Interviewer: A leucine on one of the target's helices sits in the middle of this site, with nanobody side chains gathered around it. The target is a bacterial carrier domain-containing protein, and both chains are numbered sequentially, without an antibody numbering scheme.

The target sequence is MNTIEEFVIKFAEQFESEDRESIKASTRYKDLEEWDSLTVLTIISMVNSTYNVELIGADVRGANTVEELYNLVVSRM

The starting nanobody is QVQLVESGGGLVQAGGSLRLSCAASGFTISSYALAWYRQAPGKEREWVAAISPDGSRTKYADSVKGRFTISRDNAKNTVYLQMNSLKPEDTAVYYCYVLSDYGYWGQGTQVTVSA

Backbone model:
């Protein structure tokens, strides 16, 4: 089954900087240095391909932590 | 009305090159990240490349790194995908996508790479 640990790994993979190694479930992702519209796009793409859930920009902006985004994704599976 | 129209697809031999264009109308792309996706027959749509609003940052799927280049010309309201060293596994319908609160897709352009 899908787990938050798996989600955190997949989320972190969208980052290429040192941010990747700091990302945890509790991470407030809008504070990350690599956080921008490009990163949002790759996260939406990963969620679609991995979880078959279509997020929009508003969904990602509406959550604050990786765990909150995970909970949103699971709720729409 | 918001519209994304892809063009430049076609049939090409393996090892060849194609350049796709995505022309936007009904809005100005300069404030938005854009991406290319592709969908091969019988497969899920997959992300290929993305570009930041001002063009300063790009990202690529591992399967296309070093072969494909995404670019944009905001004055022409157009995004491009230069595809070099094409392989049969690159055969797919290629779609342009603009990231916004709602997200918009183009109609797609077929790329077929023969062995």
């Amino acid at each position: 089954m899908n787990t938050i640990e798996e989600f955190v790994i997949k989320f972190a993979e969208q980052f290429e900087s040192e941010d990747r190694e700091s990302i945890k479930a509790s991470t407030r992702y809008k504070d990350l240095e690599e956080w921008d519209s490009l990163t949002v796009l790759t996260i939406i793409s990963m969620v679609n391909s991995t979880y078959n859930v279509e997020l929009i920009g508003a969904d990602v902006r509406g959550a604050n932590t990786v765990e909150e985004l995970y909970n949103l994704v699971v709720s729409r599976m | 009305q918001v519209q994304l129209v892809e063009s430049g697809g076609g049939l090409v031999q393996a090892g060849g090159s194609l350049r796709l264009s995505c022309a936007a109308s009904g809005f100005t792309i300069s404030s938005y990240a854009l991406a290319w996706y592709r969908q091969a027959p019988g497969k899920e749509r997959e992300w290929v490349a993305a570009i930041s609003p001002d063009g300063s940052r790009t990202k690529y799927a591992d399967s296309v790194k070093g072969r494909f280049t995404i670019s944009r010309d905001n004055a022409k309201n157009t995004v491009y995908l230069q595809m070099n060293s094409l392989k049969p596994e690159d055969t797919a319908v290629y779609y342009c996508y603009v990231l916004s609160d709602y997200g918009y897709w183009g109609q797609g352009t077929q790329v077929t790479v023969s062995a």

How do they meet?

Designer: Every structure and binding outcome here is computed by a model, not measured. That leucine is the target's L41, and the binder's A35, A50, Y97 and L99 rest against it. Toward the edges, binder R57 pairs with target E34 and D36, and binder D101 with target R61.

Interviewer: Take Y to D at position 102 with G to N at position 103, both in the binder's CDR3.

Designer: The pair is predicted to be tolerated, with no real change. Binder 102 gives up a faint touch on target I56, while N103 lies against I56 and hydrogen bonds to target E54. The new contacts bring no net gain, so the starting sequence remains the working design.

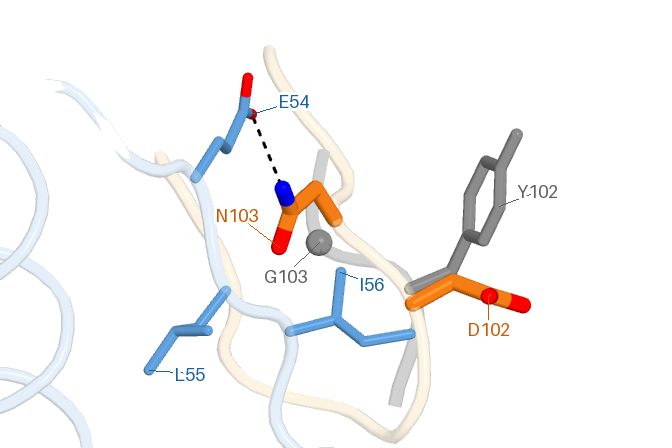
Y to D at position 102 and G to N at position 103 near target E54, L55 and I56, with old side chains gray, new ones orange and target residues blue. The close-ups each come from a single predicted structure, whose polar contacts are dashed; the description keeps to bonds found in a majority of the models.

Interviewer: What about D to R at position 101?

Designer: That is predicted to be damaging. Binder D101 sits against target A58 and forms a salt bridge with R61, whereas the variant has no reliable placement. Putting a positive charge beside the target's arginine probably turns attraction into repulsion.

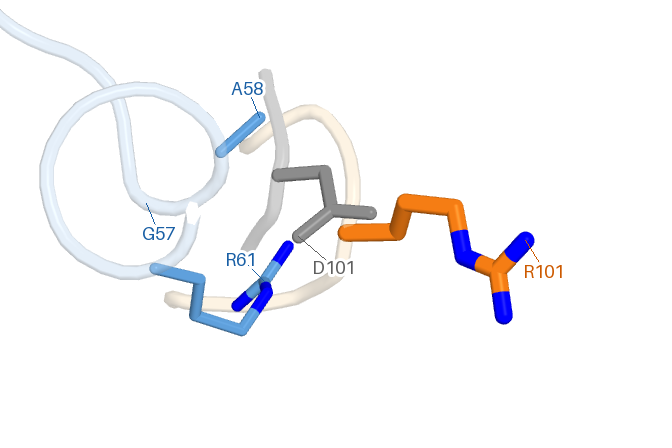
D to R at position 101, with target G57, A58 and R61.

Interviewer: And R to T at position 57, in CDR2, with D to E at position 101?

Designer: Together they are predicted to be harmful, and the complex becomes uncertain. Threonine cannot replace binder R57's salt bridges to target E34 and D36, and glutamate keeps the charge facing target R61 but lengthens its reach. Either could be responsible.

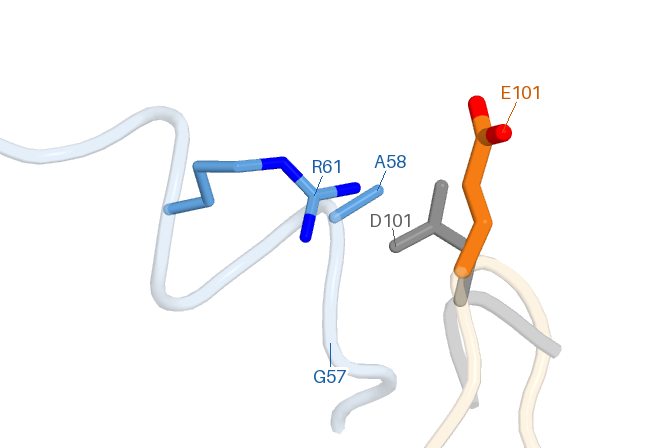
D to E at position 101, with target G57, A58 and R61.

Interviewer: How does T to S at position 28 fare?

Designer: It is predicted to be harmless, leaving things about level. Neither side chain at this CDR1 position holds a contact with the target. Binder Y97 slips off target L41 in this model, for no evident reason, and the swap is not kept.

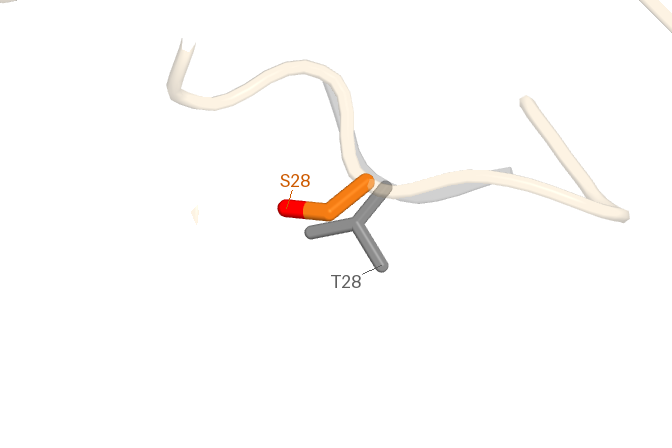
T to S at position 28, with no target residue near enough to be drawn.

Interviewer: L to V at position 99?

Designer: The swap is predicted to be tolerated, without gain. In CDR3, leucine spans target S37, V40 and L41, while the shorter valine reaches only L41, and binder W47 also leaves target T42. Perhaps the hydrophobic contact with L41 is enough here. The working design keeps leucine.

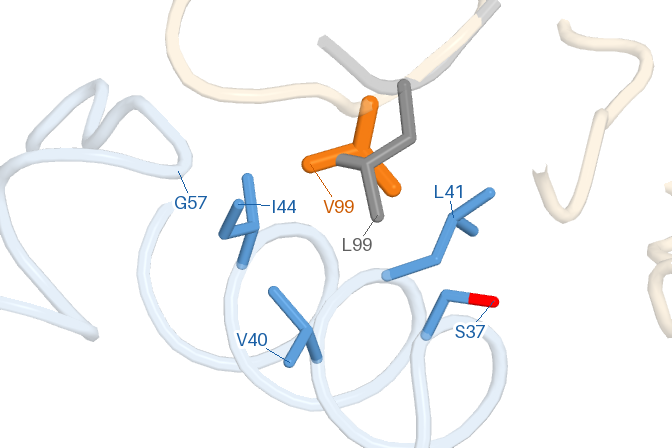
L to V at position 99, with target S37, V40, L41, I44 and G57.

Interviewer: Y to V at position 97?

Designer: This one is predicted to be damaging. The binder's tyrosine, at the base of CDR3, lies against target L41, and with valine the model cannot settle on an arrangement. Valine is hydrophobic too, so I suspect the ring's size and reach matter.

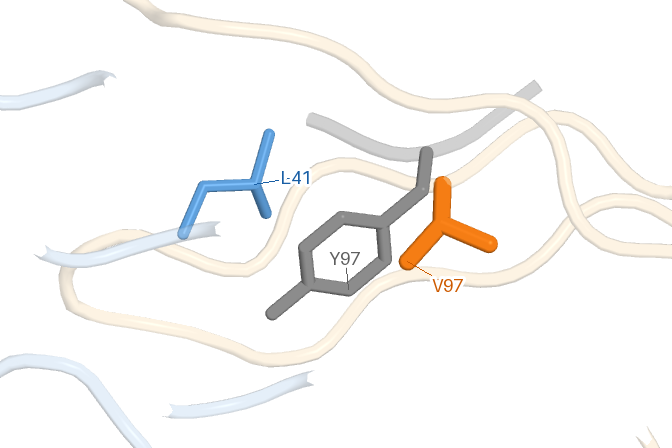
Y to V at position 97, with target L41.

Interviewer: What does Y to D at position 102 do alone?

Designer: It is predicted to be harmless and makes little difference. Both residues merely graze target I56, which suggests this binder position contributes little. Tyrosine stays.

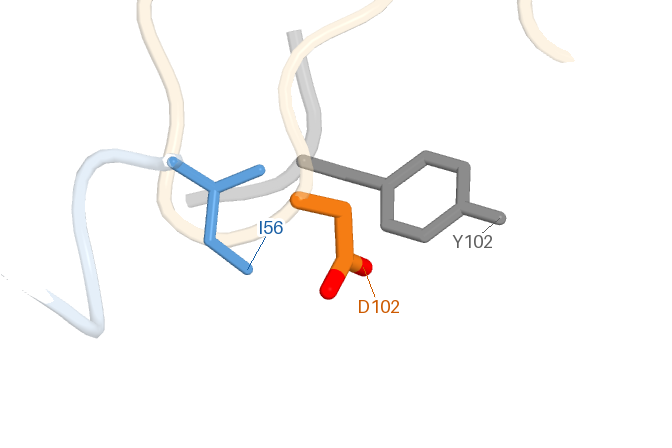
Y to D at position 102, with target I56.

Interviewer: And L to A at position 34, in CDR1?

Designer: Again the swap is predicted to be tolerated, with essentially no change. Leucine and alanine are both only marginally in touch with target L41, so there seems little to lose at the interface. It is not carried forward.

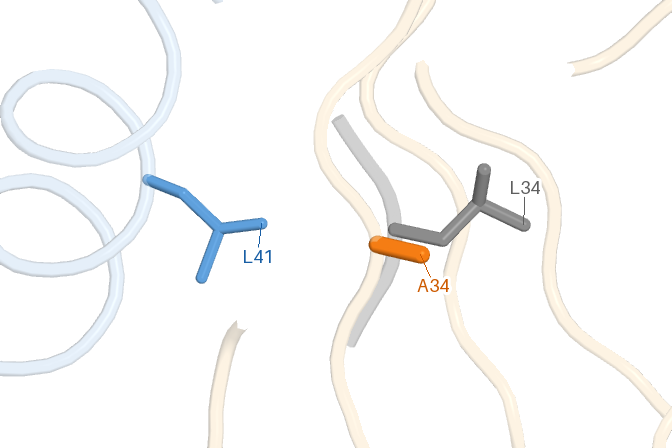
L to A at position 34, with target L41.

Interviewer: What about A to L at position 50, in CDR2?

Designer: That is predicted to be advantageous, and it enters the working design. Alanine meets only target L41, while leucine reaches both L38 and L41, plausibly filling out a hydrophobic patch. The surroundings shift as well. Binder E44 settles against target S49, and binder W105 hydrogen bonds to target E54. Meanwhile, binder A33 leaves target S37, binder W47 leaves target S45, and binder R57 loses its salt bridge to target E34.

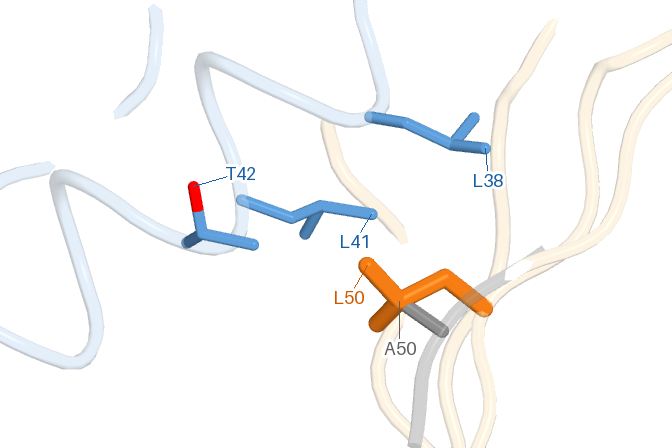
A to L at position 50, with target L38, L41 and T42.

Interviewer: Now S to G at position 100 with G to N at position 103.

Designer: The combination is predicted to be severely damaging. In the working design, binder S100 makes a backbone-to-backbone hydrogen bond with target G57, and binder G103 brushes target I56. The variant has no dependable pose. Glycine might loosen the loop that presents that backbone, or asparagine might fit poorly in this background; the swaps are not separated.

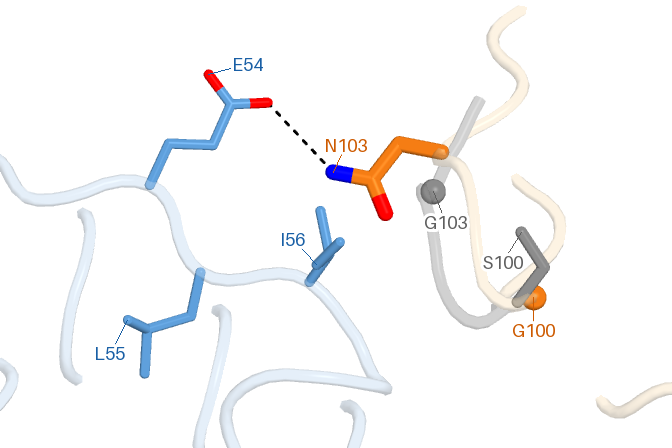
S to G at position 100 and G to N at position 103, with target E54, L55 and I56.

Interviewer: Y to S at position 97?

Designer: Serine is predicted to be very harmful. The binder's ring on target L41 is gone, and no convincing complex emerges. As with valine, a small side chain probably cannot cover that leucine.

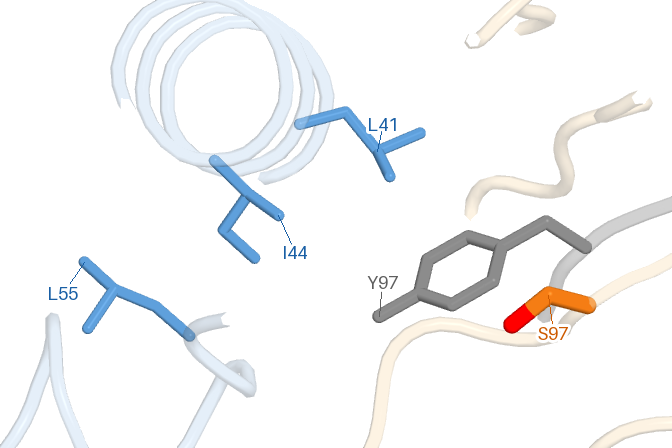
Y to S at position 97, with target L41, I44 and L55.

Interviewer: D to T at position 101 with Y to F at position 102?

Designer: These are predicted to be strongly damaging, leaving the binder's placement unresolved. Its D101 has a backbone hydrogen bond with target A58 and the salt bridge to R61, while its Y102 only skims target I56. Losing the charge is a plausible cause, though neither swap is tested alone.

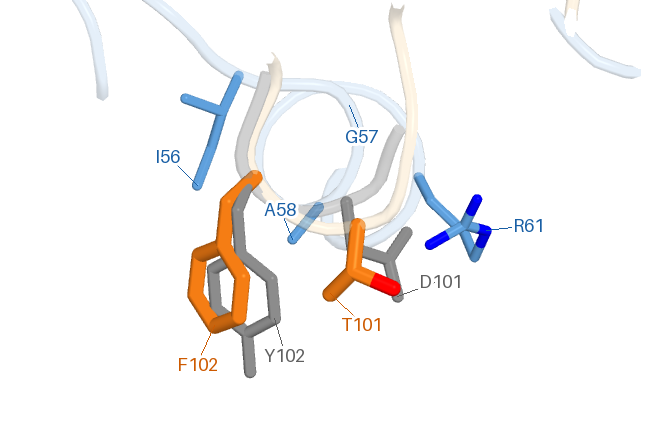
D to T at position 101 and Y to F at position 102, laid onto the earlier design's pose, with target I56, G57, A58 and R61.

Interviewer: How about S to T at position 52?

Designer: It is predicted to be helpful, and the working design takes it. Serine at this CDR2 position hardly reaches target L38, but threonine rests against it. The added methyl group likely gives that leucine more nonpolar surface to meet.

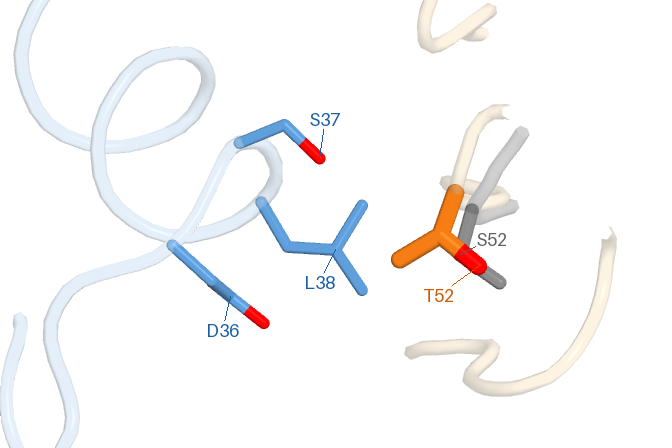
S to T at position 52, with target D36, S37 and L38.

Interviewer: L to P at position 50?

Designer: Proline is predicted to be highly damaging. It keeps the contact with target L38 but loses L41, and binder A35 comes away from L41 too. Proline lacks leucine's reach and a backbone NH, so it may both uncover the patch and distort the binder's strand.

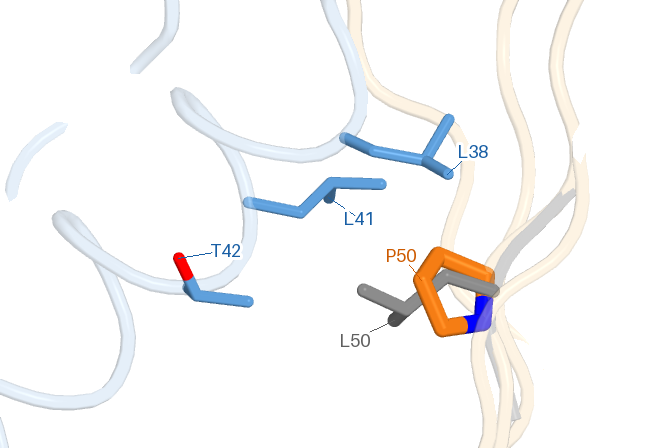
L to P at position 50, with target L38, L41 and T42.

Interviewer: And I to L at position 51 with P to E at position 53?

Designer: The pair is predicted to be advantageous, and both join the working design. Binder 51 stays at the fringe of target L38. At binder 53, proline's faint contact with target S37 becomes a hydrogen bond from glutamate, and framework R45 gains a salt bridge to target E54. These polar contacts may explain the gain, but neither swap can be credited alone.

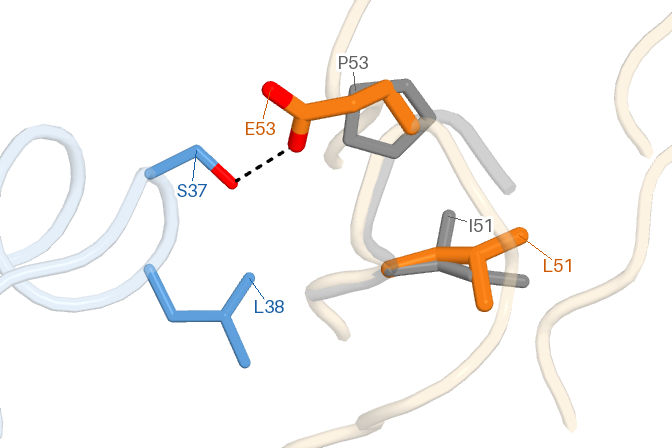
I to L at position 51 and P to E at position 53, with target S37 and L38.

Interviewer: L to V at position 50 with R to I at position 57?

Designer: That variant is predicted to be very harmful. In the working design, binder L50 rests on target L41, and binder R57 lies along target L38 while pairing with D36. With the swaps, the model finds no trustworthy fit. Shorter reach at one position, lost charge at the other, or both could account for it.

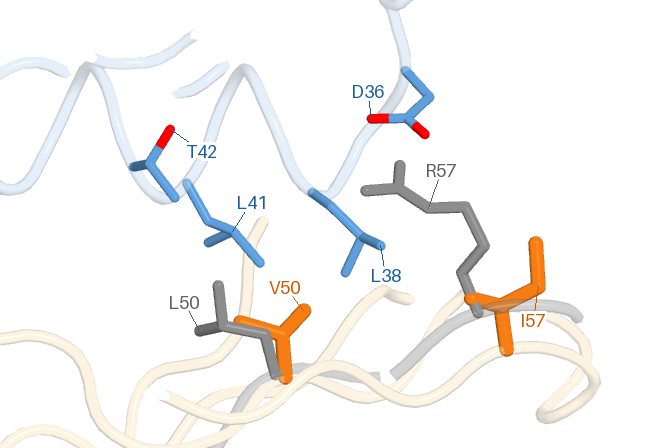
L to V at position 50 and R to I at position 57, with target D36, L38, L41 and T42.

Interviewer: L to S at position 50 with R to S at position 57?

Designer: They are predicted to be severely damaging. S50 only grazes target L38 and L41, and S57 brushes L38 without the salt bridge to D36. Binder Y37 moves its hydrogen bond from target S45 to the L41 backbone, and binder K59 trades a salt bridge with target E16 for contact with L38. The small polar side chains seem to leave the patch poorly covered, though their shares of the loss are unknown.

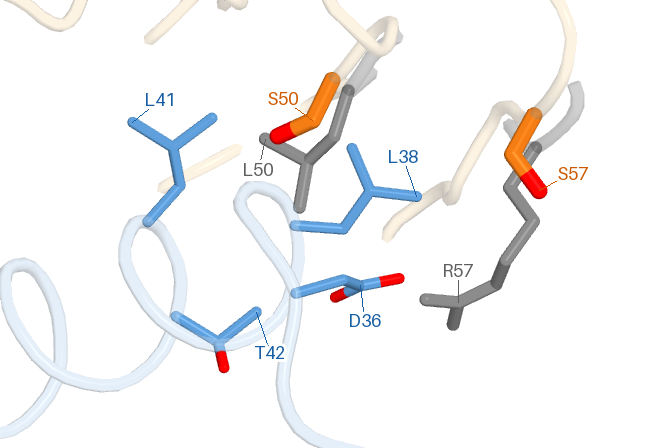
L to S at position 50 and R to S at position 57, with target D36, L38, L41 and T42.

Interviewer: Which design comes out best overall?

Designer: The one carrying L50, L51, T52 and E53, all in CDR2. It is predicted to bind far better than the start, with moderate confidence in the modelled interface.

Its sequence is QVQLVESGGGLVQAGGSLRLSCAASGFTISSYALAWYRQAPGKEREWVALLTEDGSRTKYADSVKGRFTISRDNAKNTVYLQMNSLKPEDTAVYYCYVLSDYGYWGQGTQVTVSA

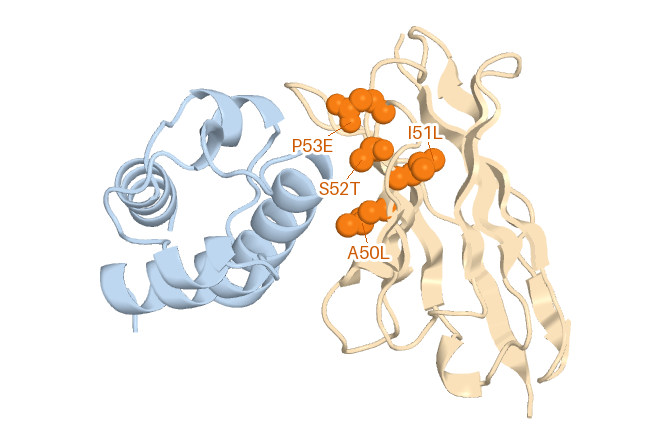
The whole final complex, with the target pale blue, the binder pale orange and side chains that differ from the start as orange spheres.

Interviewer: So what does this target want from a binder?

Designer: The predictions favor close nonpolar cover over its L38 and L41. That means leucine at binder 50, threonine at 52, a large ring such as tyrosine at 97, and leucine or valine at 99. Around that core, they favor keeping binder D101 opposite target R61, binder R57 opposite target D36, and the backbone of binder 100 and 101 against target G57 and A58. Binder E53 beside target S37 is favored in company with L51, while binder 28, 34 and 102 accept the swaps tried alone.

They argue against small residues at binder 97, proline at 50 and a positive charge at 101. Shrinking 50 while removing the arginine at 57 is also disfavored, as is glycine at 100 combined with asparagine at 103.